Engineer: The target is the FAD assembly factor SdhE from Gammaproteobacteria: MDSIKRARLGWRCRRGMRELDVLLMRYMDRDYERADAAEQAAFETLLDFQDPEILDLLTGRLTAQDVRLQDVVERLLSND

The starting binder is a nanobody: QVQLQESGGGLVQAGGSLRLSCAASGTTSSIYATGWYRQAPGKERELVASIYSSGTTLYADSVKGRFTISRDNAKNTVYLQMNSLKPEDTAVYYCAVRTRNPRNPLAYDYYWGQGTQVTVSS

How does it sit?

Analyst: Every structure and binding effect here is computed, not measured. Numbering runs sequentially along each chain, without an antibody scheme. The binder's CDR2 lies against target Phe49 and forms backbone hydrogen bonds with target Thr63 and Gln65. CDR1 touches target Asp48 and Gln50, while CDR3 makes salt bridges to target Asp48 and Glu53.

Engineer: Binder Tyr59 has a backbone bond to target Thr63 and rests against Gln65. Will the target be bound less tightly after Tyr59Asp?

Analyst: No, about equally tightly, as predicted, so Tyr59 stays. Aspartate keeps those contacts and hydrogen-bonds to target Gln65, while binder Tyr32 loses its bond to target Asp48. The ring seems dispensable.

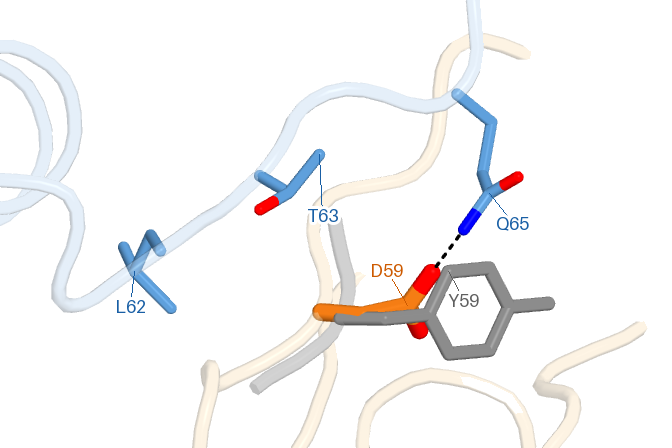
Tyr59Asp near target Thr63 and Gln65, with the old side chain gray, the new one orange and target residues blue. Each close-up shows one of several predicted models, with close polar atoms joined by dashes; the description keeps to bonds found in a majority of the models.

Engineer: Binder Tyr32, in CDR1, touches target Asp48 and Gln50 and hydrogen-bonds to their backbones. Would the binder bind better or worse after Tyr32His?

Analyst: Neither, it is predicted to be similar, and we keep tyrosine. Histidine only grazes target Asp48, so those bonds probably contribute little.

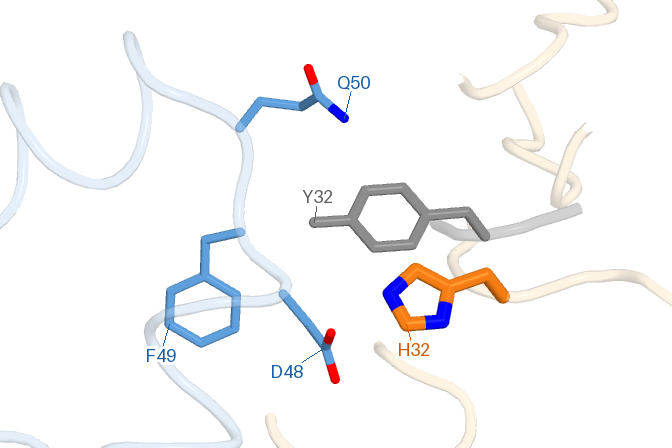
Tyr32His near target Asp48, Phe49 and Gln50.

Engineer: Binder Ser54, in CDR2, has no lasting target contact. Would Ser54Gly make a stronger or a weaker candidate?

Analyst: Neither; it seems equivalent in the predictions. Glycine makes no contact either, and serine stays.

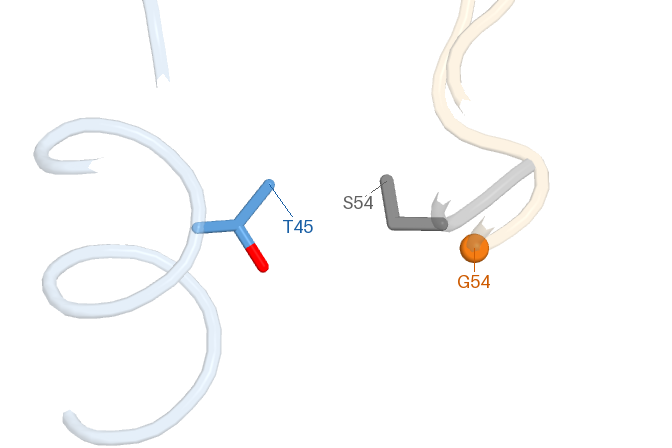
Ser54Gly near target Thr45.

Engineer: This round combines Tyr52Ile, Ser54Met and Thr57Ser in CDR2. Binder Tyr52 lies against target Phe49, Ser54 is free, and Thr57 has a backbone bond to target Gln65. Will binding be less tight?

Analyst: Yes, that is the prediction, and all three are dropped. No reliable binding arrangement emerges, and no single replacement can be blamed.

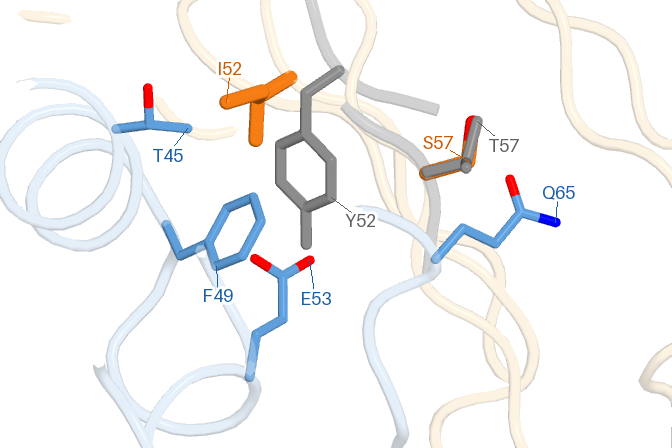
Tyr52Ile and Thr57Ser near target Phe49, Glu53 and Gln65.

Engineer: Binder Leu58 nestles against target Phe49 and Ala64. Better or worse after Leu58Ile?

Analyst: Worse, by prediction, so leucine stays. The binder's placement becomes uncertain. Isoleucine is similarly hydrophobic but branches nearer the backbone, which suggests that shape matters here.

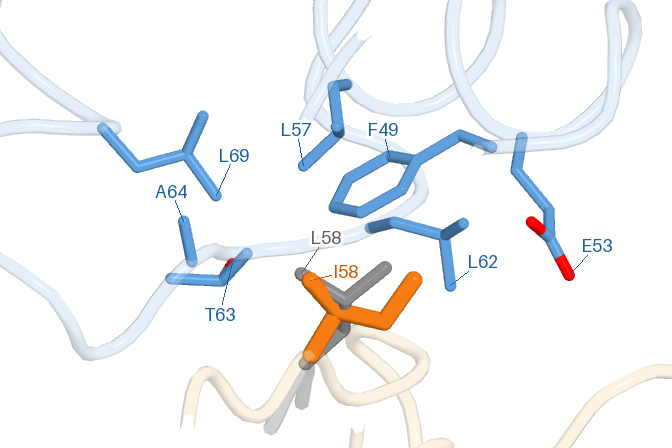
Leu58Ile among target Phe49, Leu57 and Ala64.

Engineer: Back to binder Tyr59, beside target Thr63 and Gln65. Is Tyr59Ile a stronger or a weaker candidate?

Analyst: Stronger, the predictions suggest, making it the best design so far. Isoleucine keeps the backbone bond and packs against both target residues, while binder Asp61 meets target Arg61. Beta-branched side chains favor extended backbones, which may suit pairing with the target's strand.

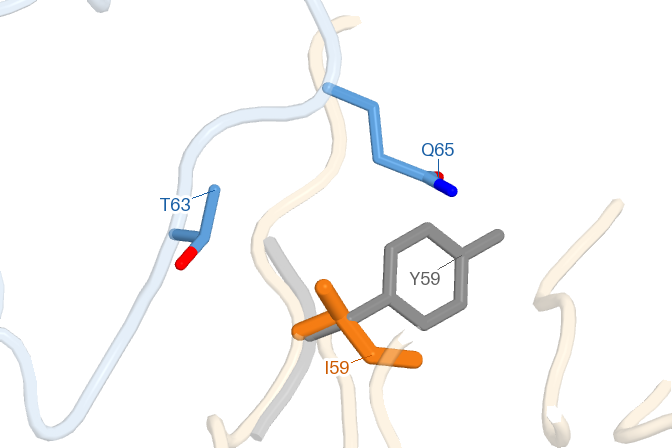
Tyr59Ile beside target Thr63 and Gln65.

Engineer: Next come Ser54Gly, Leu58Ala and Ile59Ser together. Binder Ser54 now brushes target Thr45, Leu58 contacts target Phe49, Leu57 and Ala64, and Ile59 lies along target Thr63 and Gln65. Will the target be held less tightly?

Analyst: Yes, far less tightly in the prediction, and none is kept. No dependable complex emerges. Ser54Gly was harmless alone, so shrinking the two hydrophobic side chains is the likelier cause, though their effects cannot be separated.

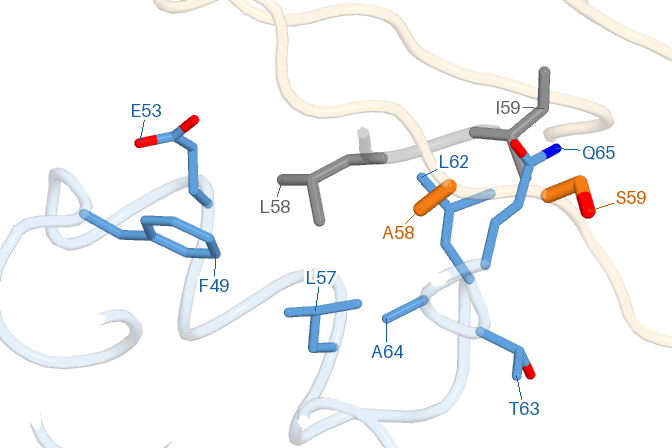
Leu58Ala and Ile59Ser near target Phe49, Leu57, Thr63 and Gln65.

Engineer: With binder Leu58 in that same hydrophobic patch, would Leu58Trp bind better or worse?

Analyst: Far worse, as modelled, so leucine remains. There is no trustworthy placement to inspect, but tryptophan is plausibly too bulky for a spot that fits leucine closely.

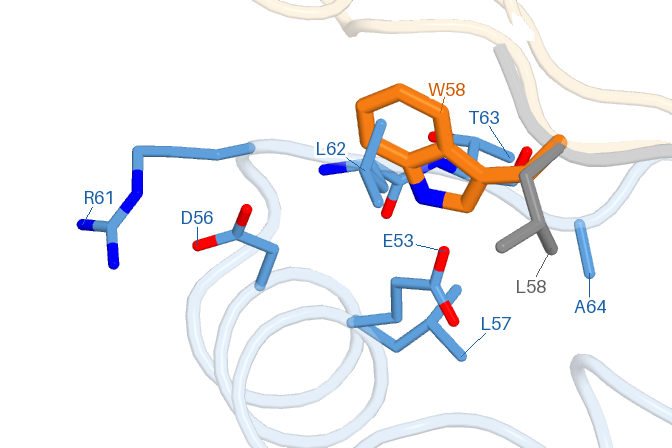
Leu58Trp laid onto the earlier design's pose, near target Glu53, Leu57 and Ala64.

Engineer: Binder Arg98, in CDR3, forms a salt bridge with target Glu53. Would Arg98Ser be stronger or weaker?

Analyst: Weaker, it seems from the predictions, and arginine stays. Serine makes no lasting contact, and the glutamate's loss of its positive partner is the likely cost.

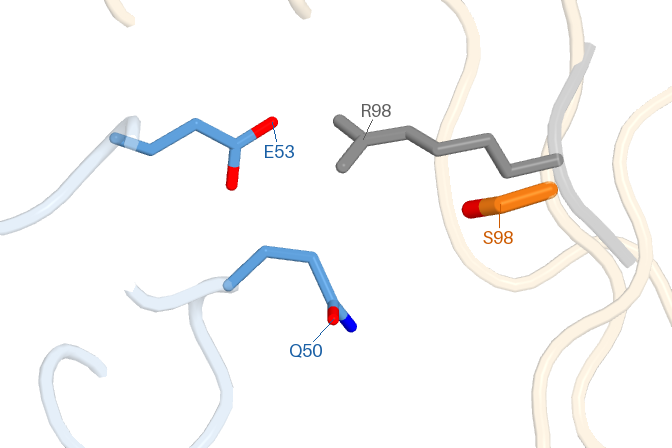
Arg98Ser near target Gln50 and Glu53.

Engineer: In the best design so far, binder Tyr52 rests on target Phe49 and hydrogen-bonds to Glu53. Will Tyr52Met loosen binding?

Analyst: Yes, it is expected to, so it is set aside. Methionine still reaches target Phe49, but the bond to Glu53 disappears. Tyrosine's ring and hydroxyl may both count.

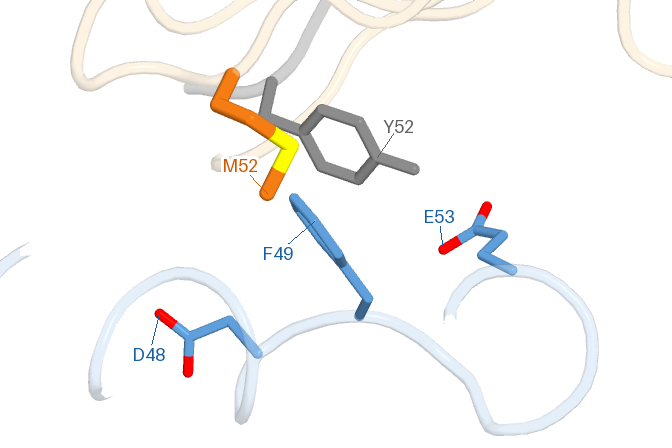
Tyr52Met near target Phe49 and Glu53.

Engineer: Starting from that same tyrosine and its contacts, better or worse after Tyr52Asn?

Analyst: Far worse, according to the prediction, and tyrosine stays. The binder finds no convincing position. Short, polar asparagine probably cannot cover target Phe49, which methionine at least could.

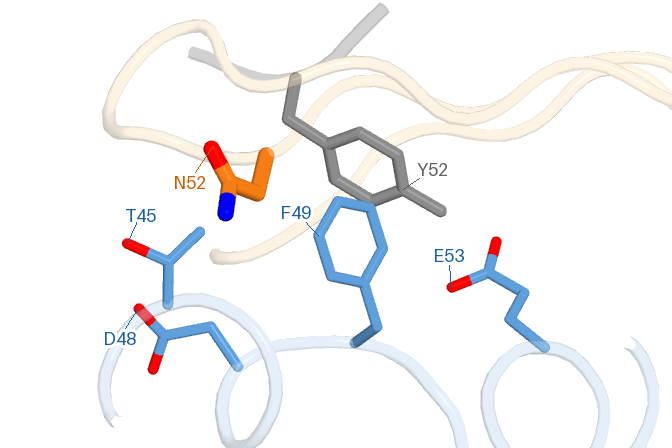
Tyr52Asn near target Phe49 and Glu53.

Engineer: Binder Thr57 bonds to target Gln65, backbone to backbone. Is Thr57Val stronger or weaker?

Analyst: Stronger, as computed, and it joins the best design so far. Valine keeps the bond and packs against target Gln65, though binder Ile59 stops packing against target Thr63. Exchanging a hydroxyl for a methyl preserves the branched shape and probably improves nonpolar contact.

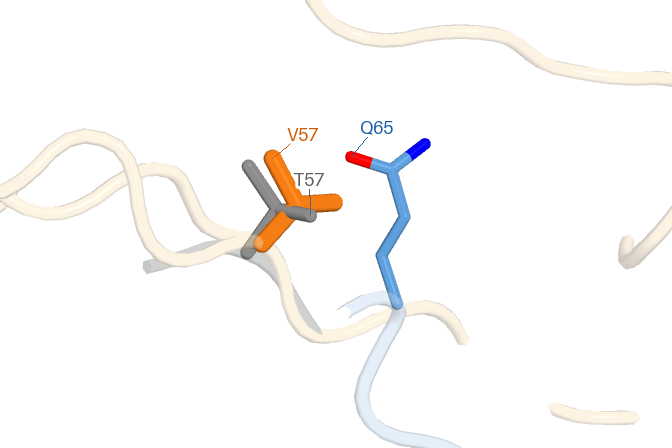
Thr57Val beside target Gln65.

Engineer: Binder Arg98 now leans on target Gln50 as well as pairing with Glu53. Will binding be less tight after Arg98Val?

Analyst: Yes, less tight by prediction, so arginine remains. Valine only skims target Gln50. Binder Tyr52 and Leu58 pick up contacts with target Glu53, but these apparently cannot substitute for a salt bridge.

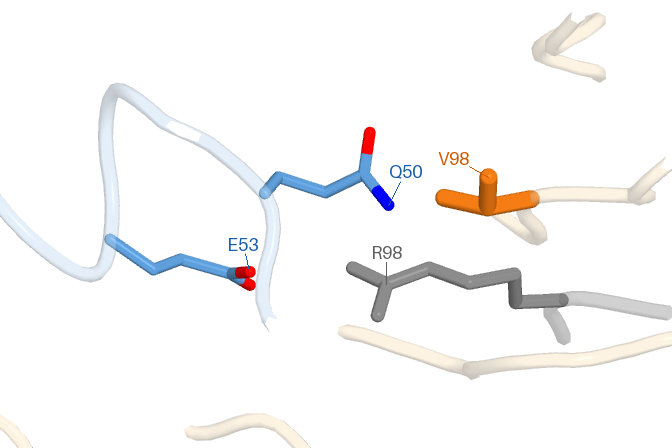
Arg98Val near target Gln50 and Glu53.

Engineer: Binder Ser50, in CDR2, has no steady contact with the target. Better or worse after Ser50Lys?

Analyst: Better, the modelling indicates, and this becomes the best design so far. Lysine hydrogen-bonds to target Gln50, lies against Glu53 and forms a salt bridge with it. Binder Leu58 and Ile59 also gain packing. Length and charge probably let lysine engage an acid that serine could not.

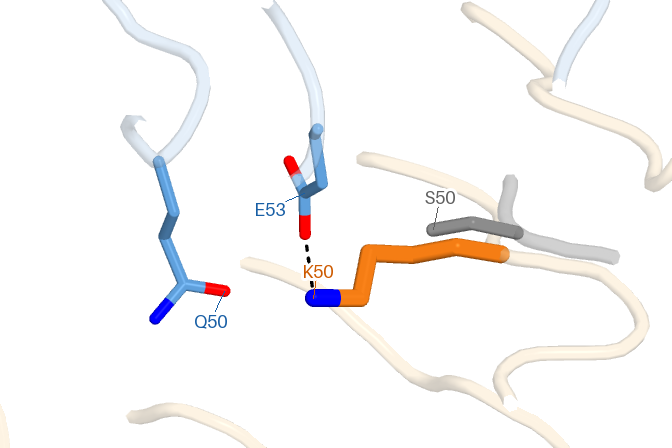
Ser50Lys near target Gln50 and Glu53.

Engineer: Binder Tyr110, in CDR3, currently hydrogen-bonds to target Gln50. Is Tyr110His stronger or weaker?

Analyst: Neither; the predictions look equivalent, and tyrosine stays. Histidine loses the contact, so that bond seems of little value.

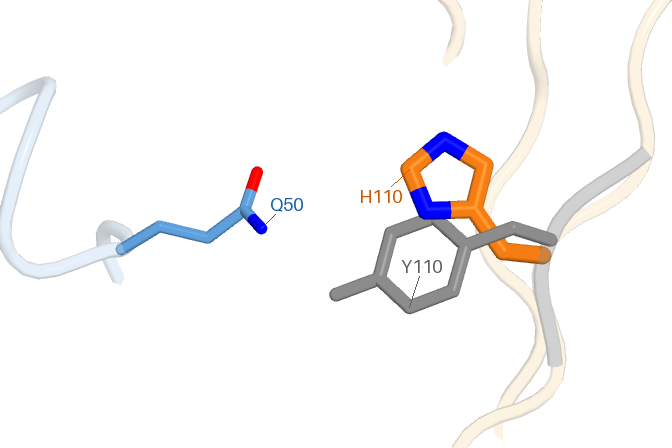
Tyr110His near target Gln50.

Engineer: Binder Leu106, also in CDR3, stays clear of the target. Will binding be less tight after Leu106Phe?

Analyst: No, it is predicted to be about as tight, and leucine is retained. The larger ring finds nothing on the target either.

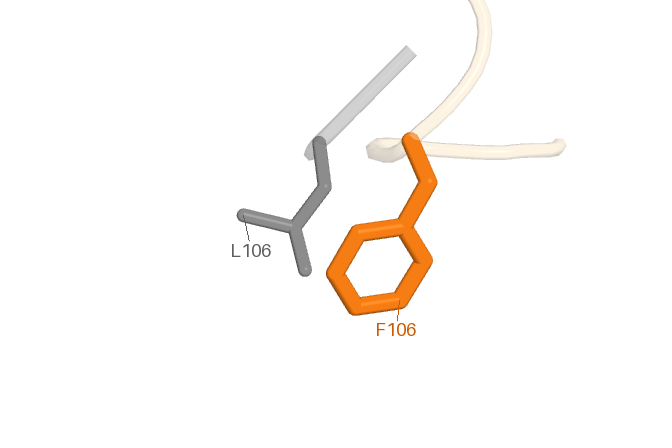
Leu106Phe, with no target residue close enough to draw.

Engineer: This round brings Tyr32Asn, Arg98His and Arg100Lys. By now binder Tyr32 only brushes target Asp48, Arg98 just rests against target Gln50, and Arg100 has no stable contact. Better or worse?

Analyst: Better, by prediction, and all three are kept. Binder His98 still touches target Gln50, while Asn32 and Lys100 make no lasting contact. Binder Lys50 loses its bond to target Gln50, and Ile59 loses its packing. The contacts do not explain the gain, and no replacement can be credited alone. Arginine may be expendable at 98 because binder Lys50 now pairs with target Glu53.

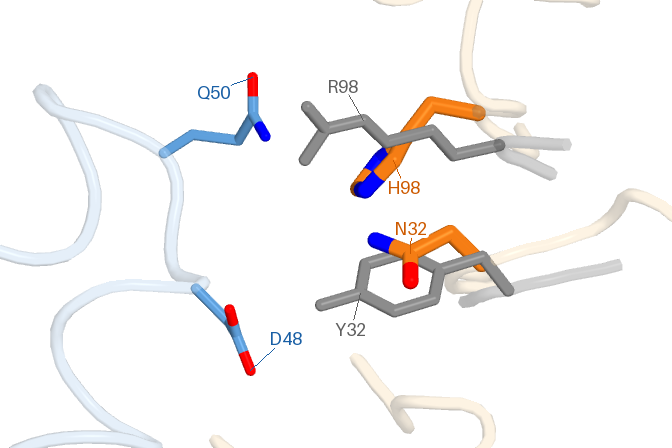
Arg98His and Tyr32Asn near target Asp48 and Gln50.

Engineer: Which design is best overall?

Analyst: That last one, carrying Tyr32Asn, Ser50Lys, Thr57Val, Tyr59Ile, Arg98His and Arg100Lys. It has a confidently modelled interface and is predicted to bind far better than the starting design.

Its sequence is: QVQLQESGGGLVQAGGSLRLSCAASGTTSSINATGWYRQAPGKERELVAKIYSSGTVLIADSVKGRFTISRDNAKNTVYLQMNSLKPEDTAVYYCAVHTKNPRNPLAYDYYWGQGTQVTVSS

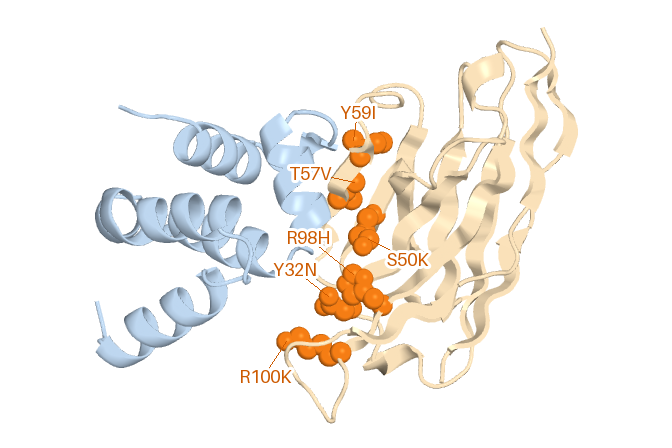
The final complex, with the target pale blue, the binder pale orange and side chains that differ from the start as orange spheres.

Engineer: What does this target want from a binder?

Analyst: The predictions favor an interface carried by CDR2. Binder Leu58 fits against target Phe49, Leu57 and Ala64, while binder Tyr52 covers target Phe49 and hydrogen-bonds to Glu53. Branched hydrophobic side chains, valine at binder position 57 and isoleucine at 59, suit the backbone pairing with target Gln65 and Thr63. Target Glu53 appears to need a positive partner, finally supplied by binder Lys50.

The predictions argue against reshaping or enlarging binder Leu58, giving up the tyrosine at 52, or leaving target Glu53 without a salt bridge. Binder positions 32, 54, 106 and 110 look tolerant, at least of the single replacements tried.